Tuning a minibinder against a DUF4303 domain-containing protein

The starting design is a helical minibinder of 66 residues that meets its target, a DUF4303 domain-containing protein, along a surface of loops, strands and helices. Nothing here is tested at the bench: the structures and all effects on binding are model predictions.

Target sequence: MNRDDARRALREATVAAFDETIETLTGERVYAVTLTTDDGAMSAGLCITTVEHYESKRSQADAAGDLASPGYDAYLRWDTAEWRDELAGWEHFSPISRLLEESSDDTDGWFEEHIDALIAALAHLRAERAEALAGVTLFVSVTDSDETEAIENRSARELNPPELSGRFLSRYET

Starting binder: RSQRDLNSEEFMLYMQSIMMEKAFKKNKVEVSDEEFDELEQIMEDEKMNPEEAEKLIKEFIAKKKQ

This is the structural model for those sequences.
Amino acid sequence: MNRDDARRALREATVAAFDETIETLTGERVYAVTLTTDDGAMSAGLCITTVEHYESKRSQADAAGDLASPGYDAYLRWDTAEWRDELAGWEHFSPISRLLEESSDDTDGWFEEHIDALIAALAHLRAERAEALAGVTLFVSVTDSDETEAIENRSARELNPPELSGRFLSRYET
Amino acid sequence: RSQRDLNSEEFMLYMQSIMMEKAFKKNKVEVSDEEFDELEQIMEDEKMNPEEAEKLIKEFIAKKKQ
Repeated sequence: MNRDDARRALREATVAAFDETIETLTGERVYAVTLTTDDGAMSAGLCITTVEHYESKRSQADAAGDLASPGYDAYLRWDTAEWRDELAGWEHFSPISRLLEESSDDTDGWFEEHIDALIAALAHLRAERAEALAGVTLFVSVTDSDETEAIENRSARELNPPELSGRFLSRYET
Repeated sequence: RSQRDLNSEEFMLYMQSIMMEKAFKKNKVEVSDEEFDELEQIMEDEKMNPEEAEKLIKEFIAKKKQ
């Protein structure tokens, strides 16, 4: 019961937050969308970024000499802390906190279940907004977890066509 | 600082700081550093989840507009 309610709420919040945020991105090209959670799986947040935002961040980093650091360009491109909107449409997600807390109390393996629910919410978003998400990389991320890169890679593999997933999976290779 | 470096409690406060910044900007509410820090301290002391934090933020905004 609570798991089905949380999954439905996540799907609905994800679409609503995406739609709201896209309206604010006039003239910008989205290239990535992520759902993030904490390592206790008691949160959900949408992150969105654009080519124009990344190019601005990259230009600043270039002028500061920071691009000489290995991997810094990939960091700017793929780390949500550097993205255009870190908590896109957060008002849609804040009510879900109660459902997540209730579900975590009642469910063995809640972390893995929540990751799967976030992946499913992004898959639903792609199905509902296919034109807007054409060429857009989707993945799930987690804070402060040994599993972060594995979860990002698995979700990217599941959520994207092979060209996009291939580029994402090689993001830290020179 | 990357999100990967934040434990769950640090991440929650980070999210709540972003929520406050966005809410105050959207509502055109001017907030002193002292007021912002006080709200963060309340959220931390009460271990608020995002729903509770949203309620506190909206109550603060309503009082500022009176």

The binder's N-terminal loop reaches target D79, T80 and D144, with binder R4 forming a salt bridge to target E152. Helix 1 lays F11, Y14, M15, I18 and M19 across a stretch running from target D38 and T143 past E86 and L87 to W90, then pairs K22 and K26 with target D85 and E91. Binder N49 and the start of helix 3 rest on the target helix bearing S94, S97 and E101. Each mutant is built on the best design so far, called the parent, and compared with it.

1. Summary for L6->I/E54->Y: a large predicted setback. In the parent, loop residue L6 only grazes target T143 and D144, while E54 in helix 3 lies against target W90 and hydrogen-bonds to S94. The mutant cannot be placed reliably on the target, so there are no new contacts to read. A bulky tyrosine may crowd the site, but either substitution could be responsible.

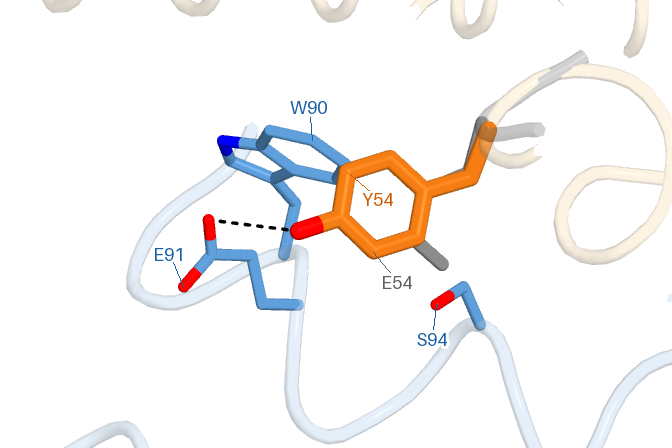
E54->Y beside target W90, E91 and S94, with the old side chain in gray, the new one in orange and target residues in blue. Dashes in these pictures mark polar contacts in a single prediction; the text counts only contacts that most of the models share.

2. As a result of E54->A, predicted affinity is neither gained nor lost. Alanine keeps the contact with target W90 and gives up the side-chain hydrogen bond to S94, but it also removes a negative charge from beside target E91. Binder E51 gains a backbone hydrogen bond with target S94. These effects may cancel, and the starting design remains the parent.

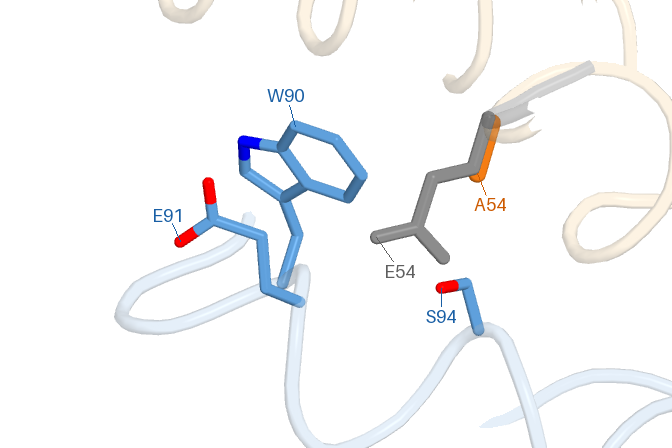
E54->A with target W90, E91 and S94.

3. Relative to the parent, S2->R/Q3->R gives an equivalent binder in the model. R3 keeps the hydrogen bond to target T80, turns the one to E86 into a salt bridge, and reaches A81 and T143. However, position 2 loses its bond to target D79, and binder R4 lets go of target T148 and E152. The loop appears to trade contacts evenly, and the pair is not kept.

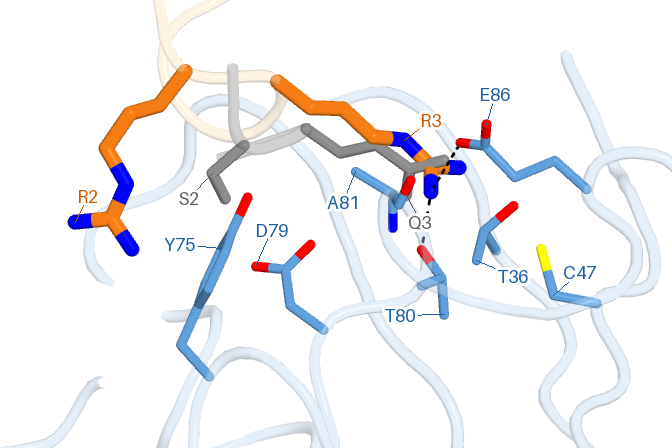
S2->R/Q3->R with target Y75, D79, T80, A81 and E86.

4. Summary for F11->Y/E54->A: a predicted improvement, and the new parent. Tyrosine in helix 1 sits against target D38 and T143 just as phenylalanine did, A54 rests on target W90, and binder Q3 loses its bond to target E86. Since E54->A alone was neutral, the gain probably comes from the tyrosine, by itself or together with the alanine. A hydroxyl may suit these polar surroundings, though no new hydrogen bond appears to explain it.

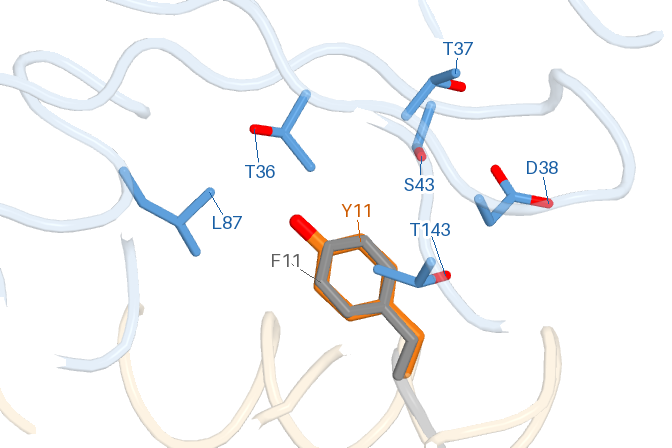
F11->Y among target T36, D38, S43, L87 and T143.

5. As a result of A54->V, a great deal of predicted affinity is lost. Valine still touches target W90, but binder K22 loses a hydrogen bond to the backbone of target E86. The much longer glutamate was tolerated here, so size alone is an unlikely cause. Valine branches right beside the backbone, which suits helices poorly and may disturb how helix 3 sits. Alanine stays.

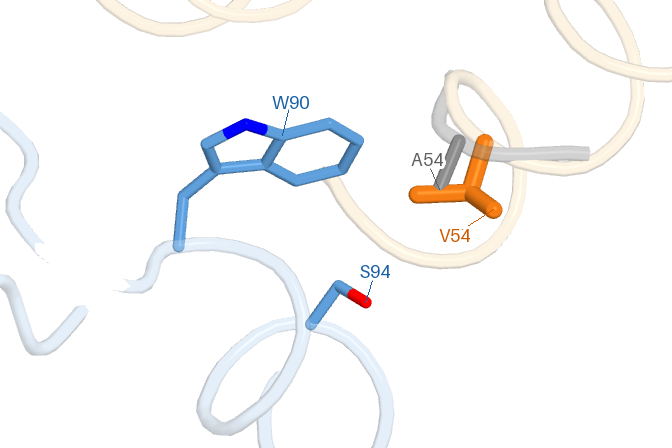
A54->V next to target W90 and S94.

6. Relative to the parent, Q3->P makes a better predicted binder. By now the glutamine only brushes target A81, E86 and T143, whereas proline settles against A81. That small nonpolar contact suits an alanine partner, and the proline ring may also steady the loop just ahead of binder R4. This mutant becomes the parent, carrying P3, Y11 and A54.

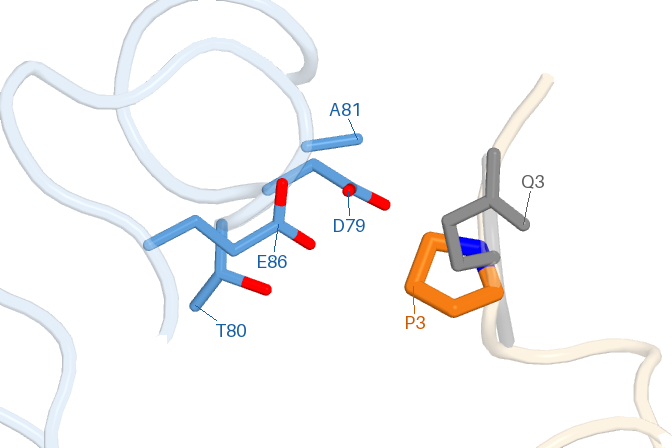
Q3->P with target D79, T80, A81 and E86.

7. Summary for Y11->T/P50->T: a setback in predicted binding. Both threonines keep their predecessors' partners and add hydrogen bonds, T11 to target T143 and T50 to target S94 and S97. Binder N49 and E51 also bond to target S97, while binder L6 loses its backbone bond to target T143. The extra bonds may not make up for losing a broad aromatic ring or a rigid proline at the start of helix 3. The two effects cannot be separated, and neither substitution is kept.

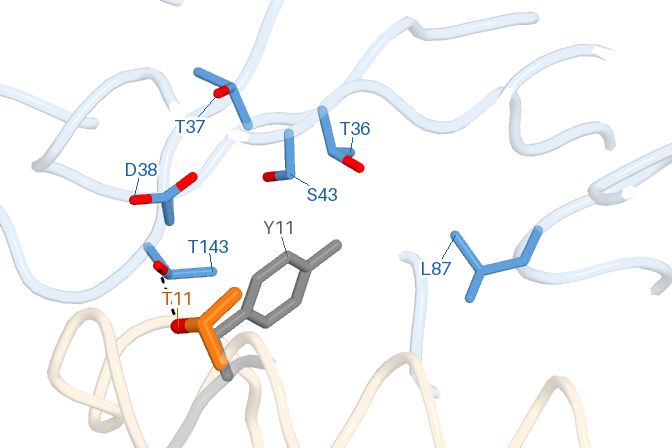
Y11->T among target T36, D38, S43, L87 and T143.

8. As a result of Q16->F, computed affinity stays about where it was. Neither side chain at this helix 1 position makes lasting contact with the target, so the ring has nothing there to bury itself against. Small gains elsewhere, between binder L6 and target D144 and around target S97, bring no net benefit. The parent keeps Q16.

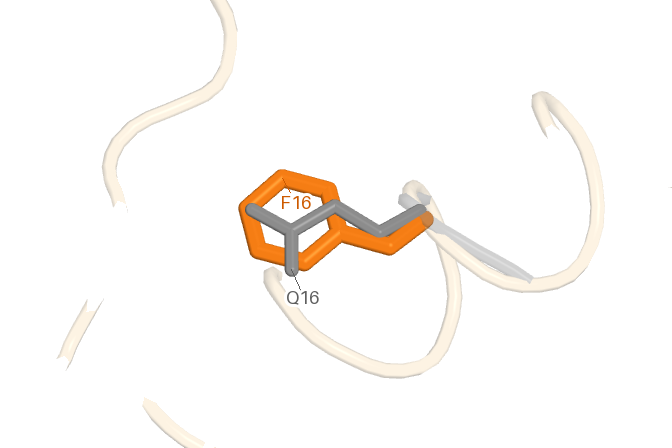
Q16->F, with no target residue near enough to draw.

9. Relative to the parent, R1->K/E51->H makes a far poorer predicted binder, and is dropped. R1 skims target Y75 and A81, and lysine loses even that. H51 keeps glutamate's contacts with target S94 and P95 and adds a backbone bond to S97, while binder K22 swaps its hydrogen bond to target L87 for simple packing. These shifts do not explain so large a fall. Removing an acid near target R98 might matter, but neither substitution is tested alone.

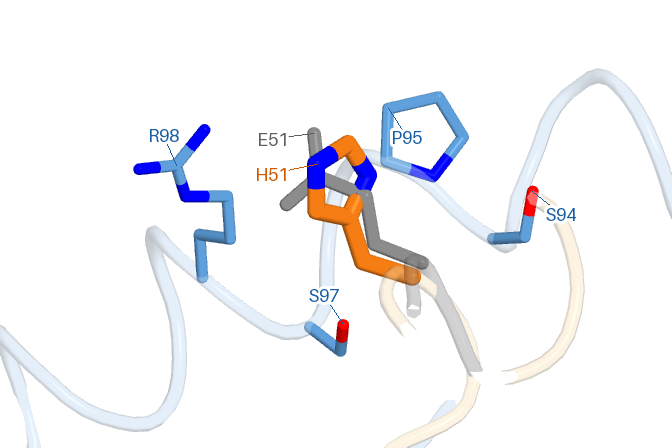
E51->H with target S94, P95, S97 and R98.

10. Summary for N49->K: a predicted setback. The asparagine, in the loop before helix 3, nestles against target S97 and E101 and hydrogen-bonds to E101. Lysine might seem a natural partner for that glutamate, yet it scarcely reaches either residue. The spot seems to favor a short, well-placed polar group over a long, flexible charge, and N49 stays.

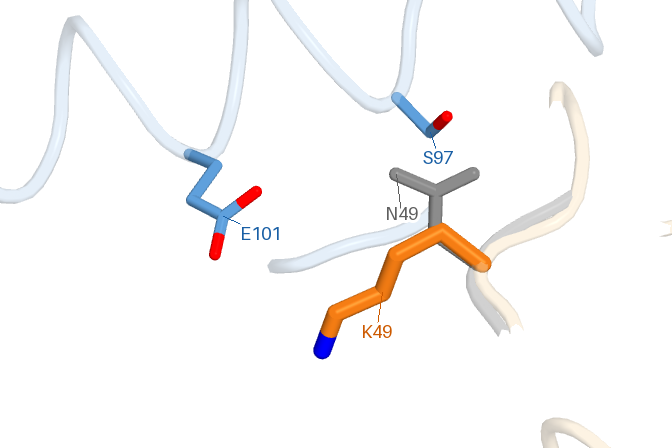
N49->K beside target S97 and E101.

11. As a result of Y11->F/I18->R, predicted affinity falls sharply. F11 keeps the contacts with target D38 and T143. In the middle of helix 1, R18 gains a salt bridge with target E86 but abandons isoleucine's packing on L87, and binder K22 loses its backbone partner at target E86. Putting a charge on a nonpolar patch is plausibly costly, though undoing the earlier tyrosine substitution may contribute too. The parent is unchanged.

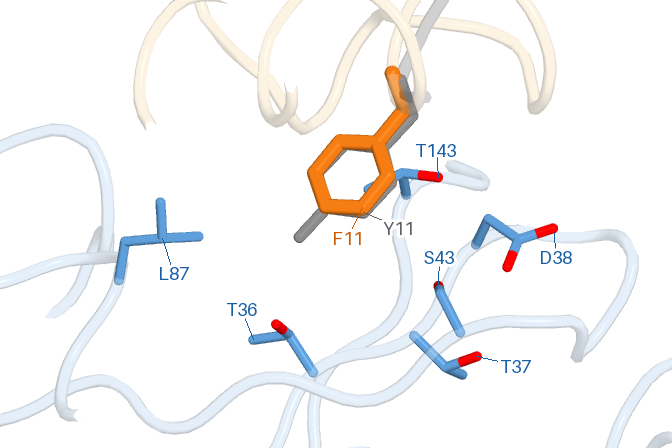
Y11->F among target T36, D38, S43, L87 and T143.

12. Relative to the parent, E51->D/K58->Y is predicted to bind about equally well. Aspartate preserves the negative charge, the backbone bond with target S94 and the contact with P95. Further along helix 3, K58 has no stable partner, whereas tyrosine lies against target W90 and E91 and hydrogen-bonds to E91. Binder R4 meanwhile loses the salt bridge it makes to target D79 in the parent. With no net gain, the pair is set aside.

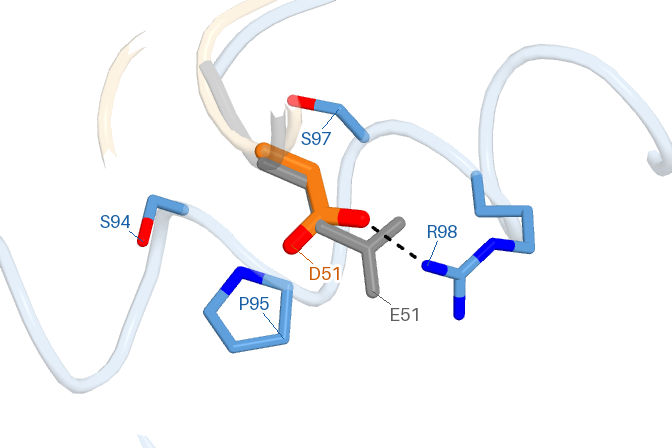
E51->D with target S94, P95, S97 and R98.

13. Summary for R4->L/K22->R: a severe predicted setback, leaving no dependable bound arrangement. In the parent, R4 pairs with target D79 and E152 and bonds backbone to backbone with D144. K22 pairs with target D85, bonds to the backbone of E86 and L87, and lies on W90. Leucine cannot form salt bridges, and arginine's broader tip may not fit where lysine does. Either could undo the interface, and both are discarded.

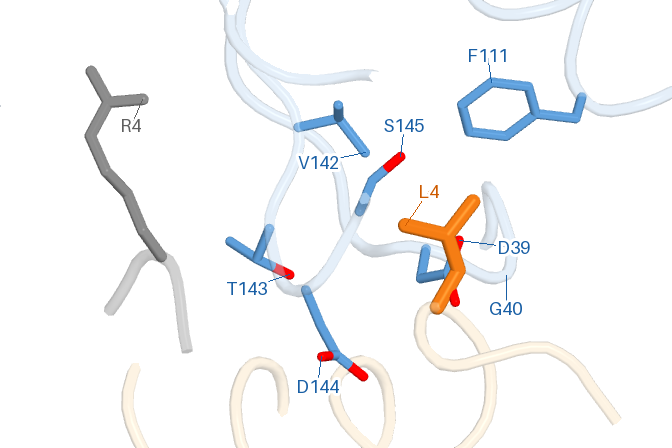
R4->L, laid onto the parent's pose, near target D39, F111, T143 and D144.

14. As a result of D37->E/K58->Y, modelled affinity is essentially unchanged. Position 37 in helix 2 stays clear of the target with either acid. Y58 again reaches target W90 and hydrogen-bonds to E91, and again the mutant is no better. Contacts at this edge of the interface seem to add little, so the parent stands.

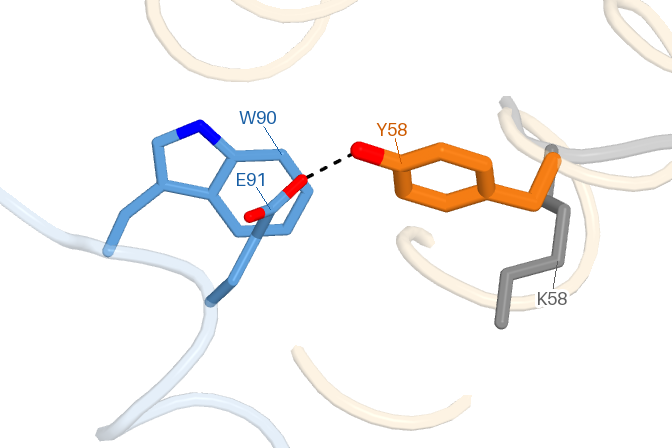
K58->Y beside target W90 and E91.

15. Relative to the parent, Q16->F/N27->H yields an equivalent predicted binder. Neither helix 1 position engages the target before or after. Elsewhere, the binder picks up contacts with target T148 and S97 and loses the backbone bond from L6 to target T143, a reshuffling with no overall effect. Neither substitution is carried forward.

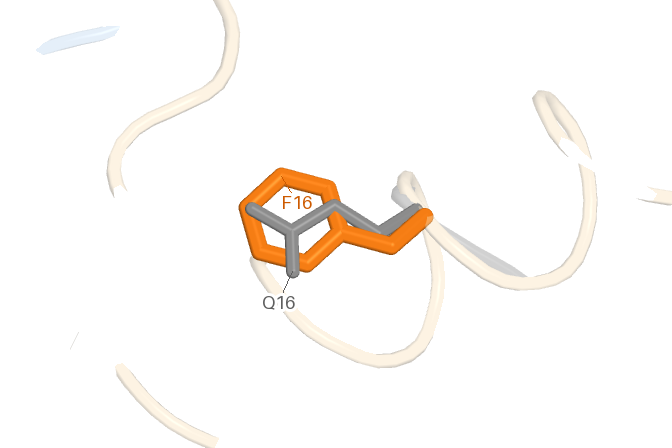
Q16->F, shown without target residues because none lies close by.

16. Summary for M12->K: a major setback in the prediction. Methionine in helix 1 only just meets target M42 and S43, and lysine makes no lasting contact. Binder S8 gains bonds to target D39 and G40, while distant E51 loses its backbone bond with target S94. The slight original contact hardly explains the size of the loss. A charge may be unwelcome beside the target's methionine, or may shift how the binder sits. M12 stays.

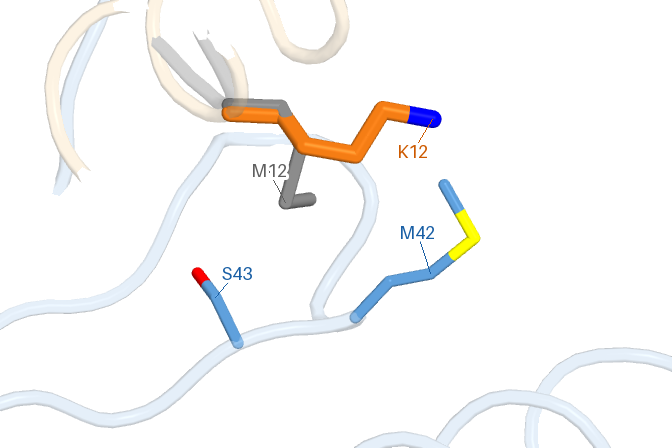
M12->K next to target M42 and S43.

17. As a result of E38->R, predicted affinity shows no real change. This helix 2 position does not engage the target with either charge, which probably explains why the reversal is tolerated. Binder R4 again loses its salt bridge to target D79 without evident cost. The substitution is not kept.

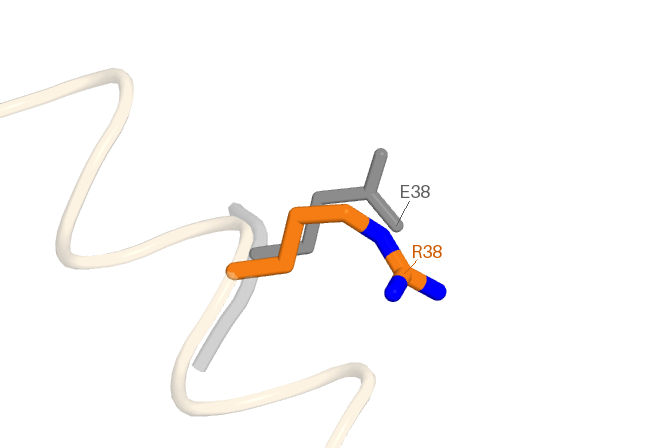
E38->R, with no target residue close enough to show.

The best design overall is mutant 6, which carries Q3->P/F11->Y/E54->A. It is predicted to bind better than the starting design, and its interface is modelled with confidence.

Final binder: RSPRDLNSEEYMLYMQSIMMEKAFKKNKVEVSDEEFDELEQIMEDEKMNPEEAAKLIKEFIAKKKQ

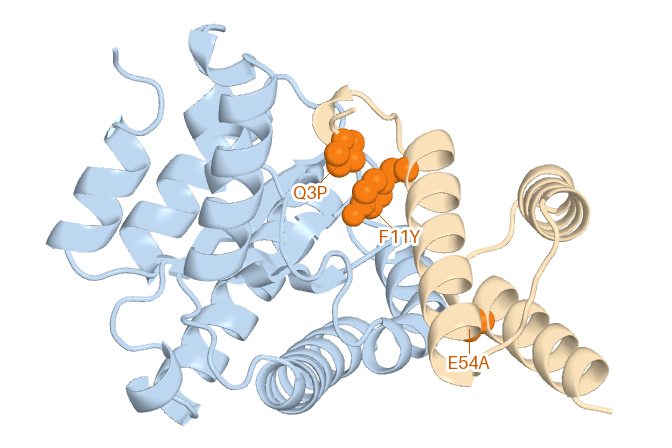
The final complex, with the target in pale blue, the binder in pale orange and the side chains that differ from the start as orange spheres.

So what does this target want? The predictions favor a largely nonpolar face on helix 1 with positive charges at either end. Binder Y11 covers target D38 and T143, Y14 bonds to target E86, and M15, I18 and M19 cover target L87 and W90. At one end, binder P3 rests on target A81 and R4 pairs with target acids. At the other, binder K22 and K26 meet target D85 and E91. Against the target's S94 to E101 helix, the favored binder residues are a short polar N49, P50, an acid at 51 and a small alanine at 54. Support for the choices at 4, 18, 22, 50 and 51 comes from contacts and paired substitutions, so it is less certain.

The predictions argue against valine at binder position 54 and lysine at 12 or 49, and more tentatively against tyrosine at 54, arginine at 18 or removing the charge at 4. The substitutions tried at 16, 27, 37, 38 and 58 offer no computed advantage. Above all, the models discourage giving up a close-fitting side chain just to add a hydrogen bond or salt bridge.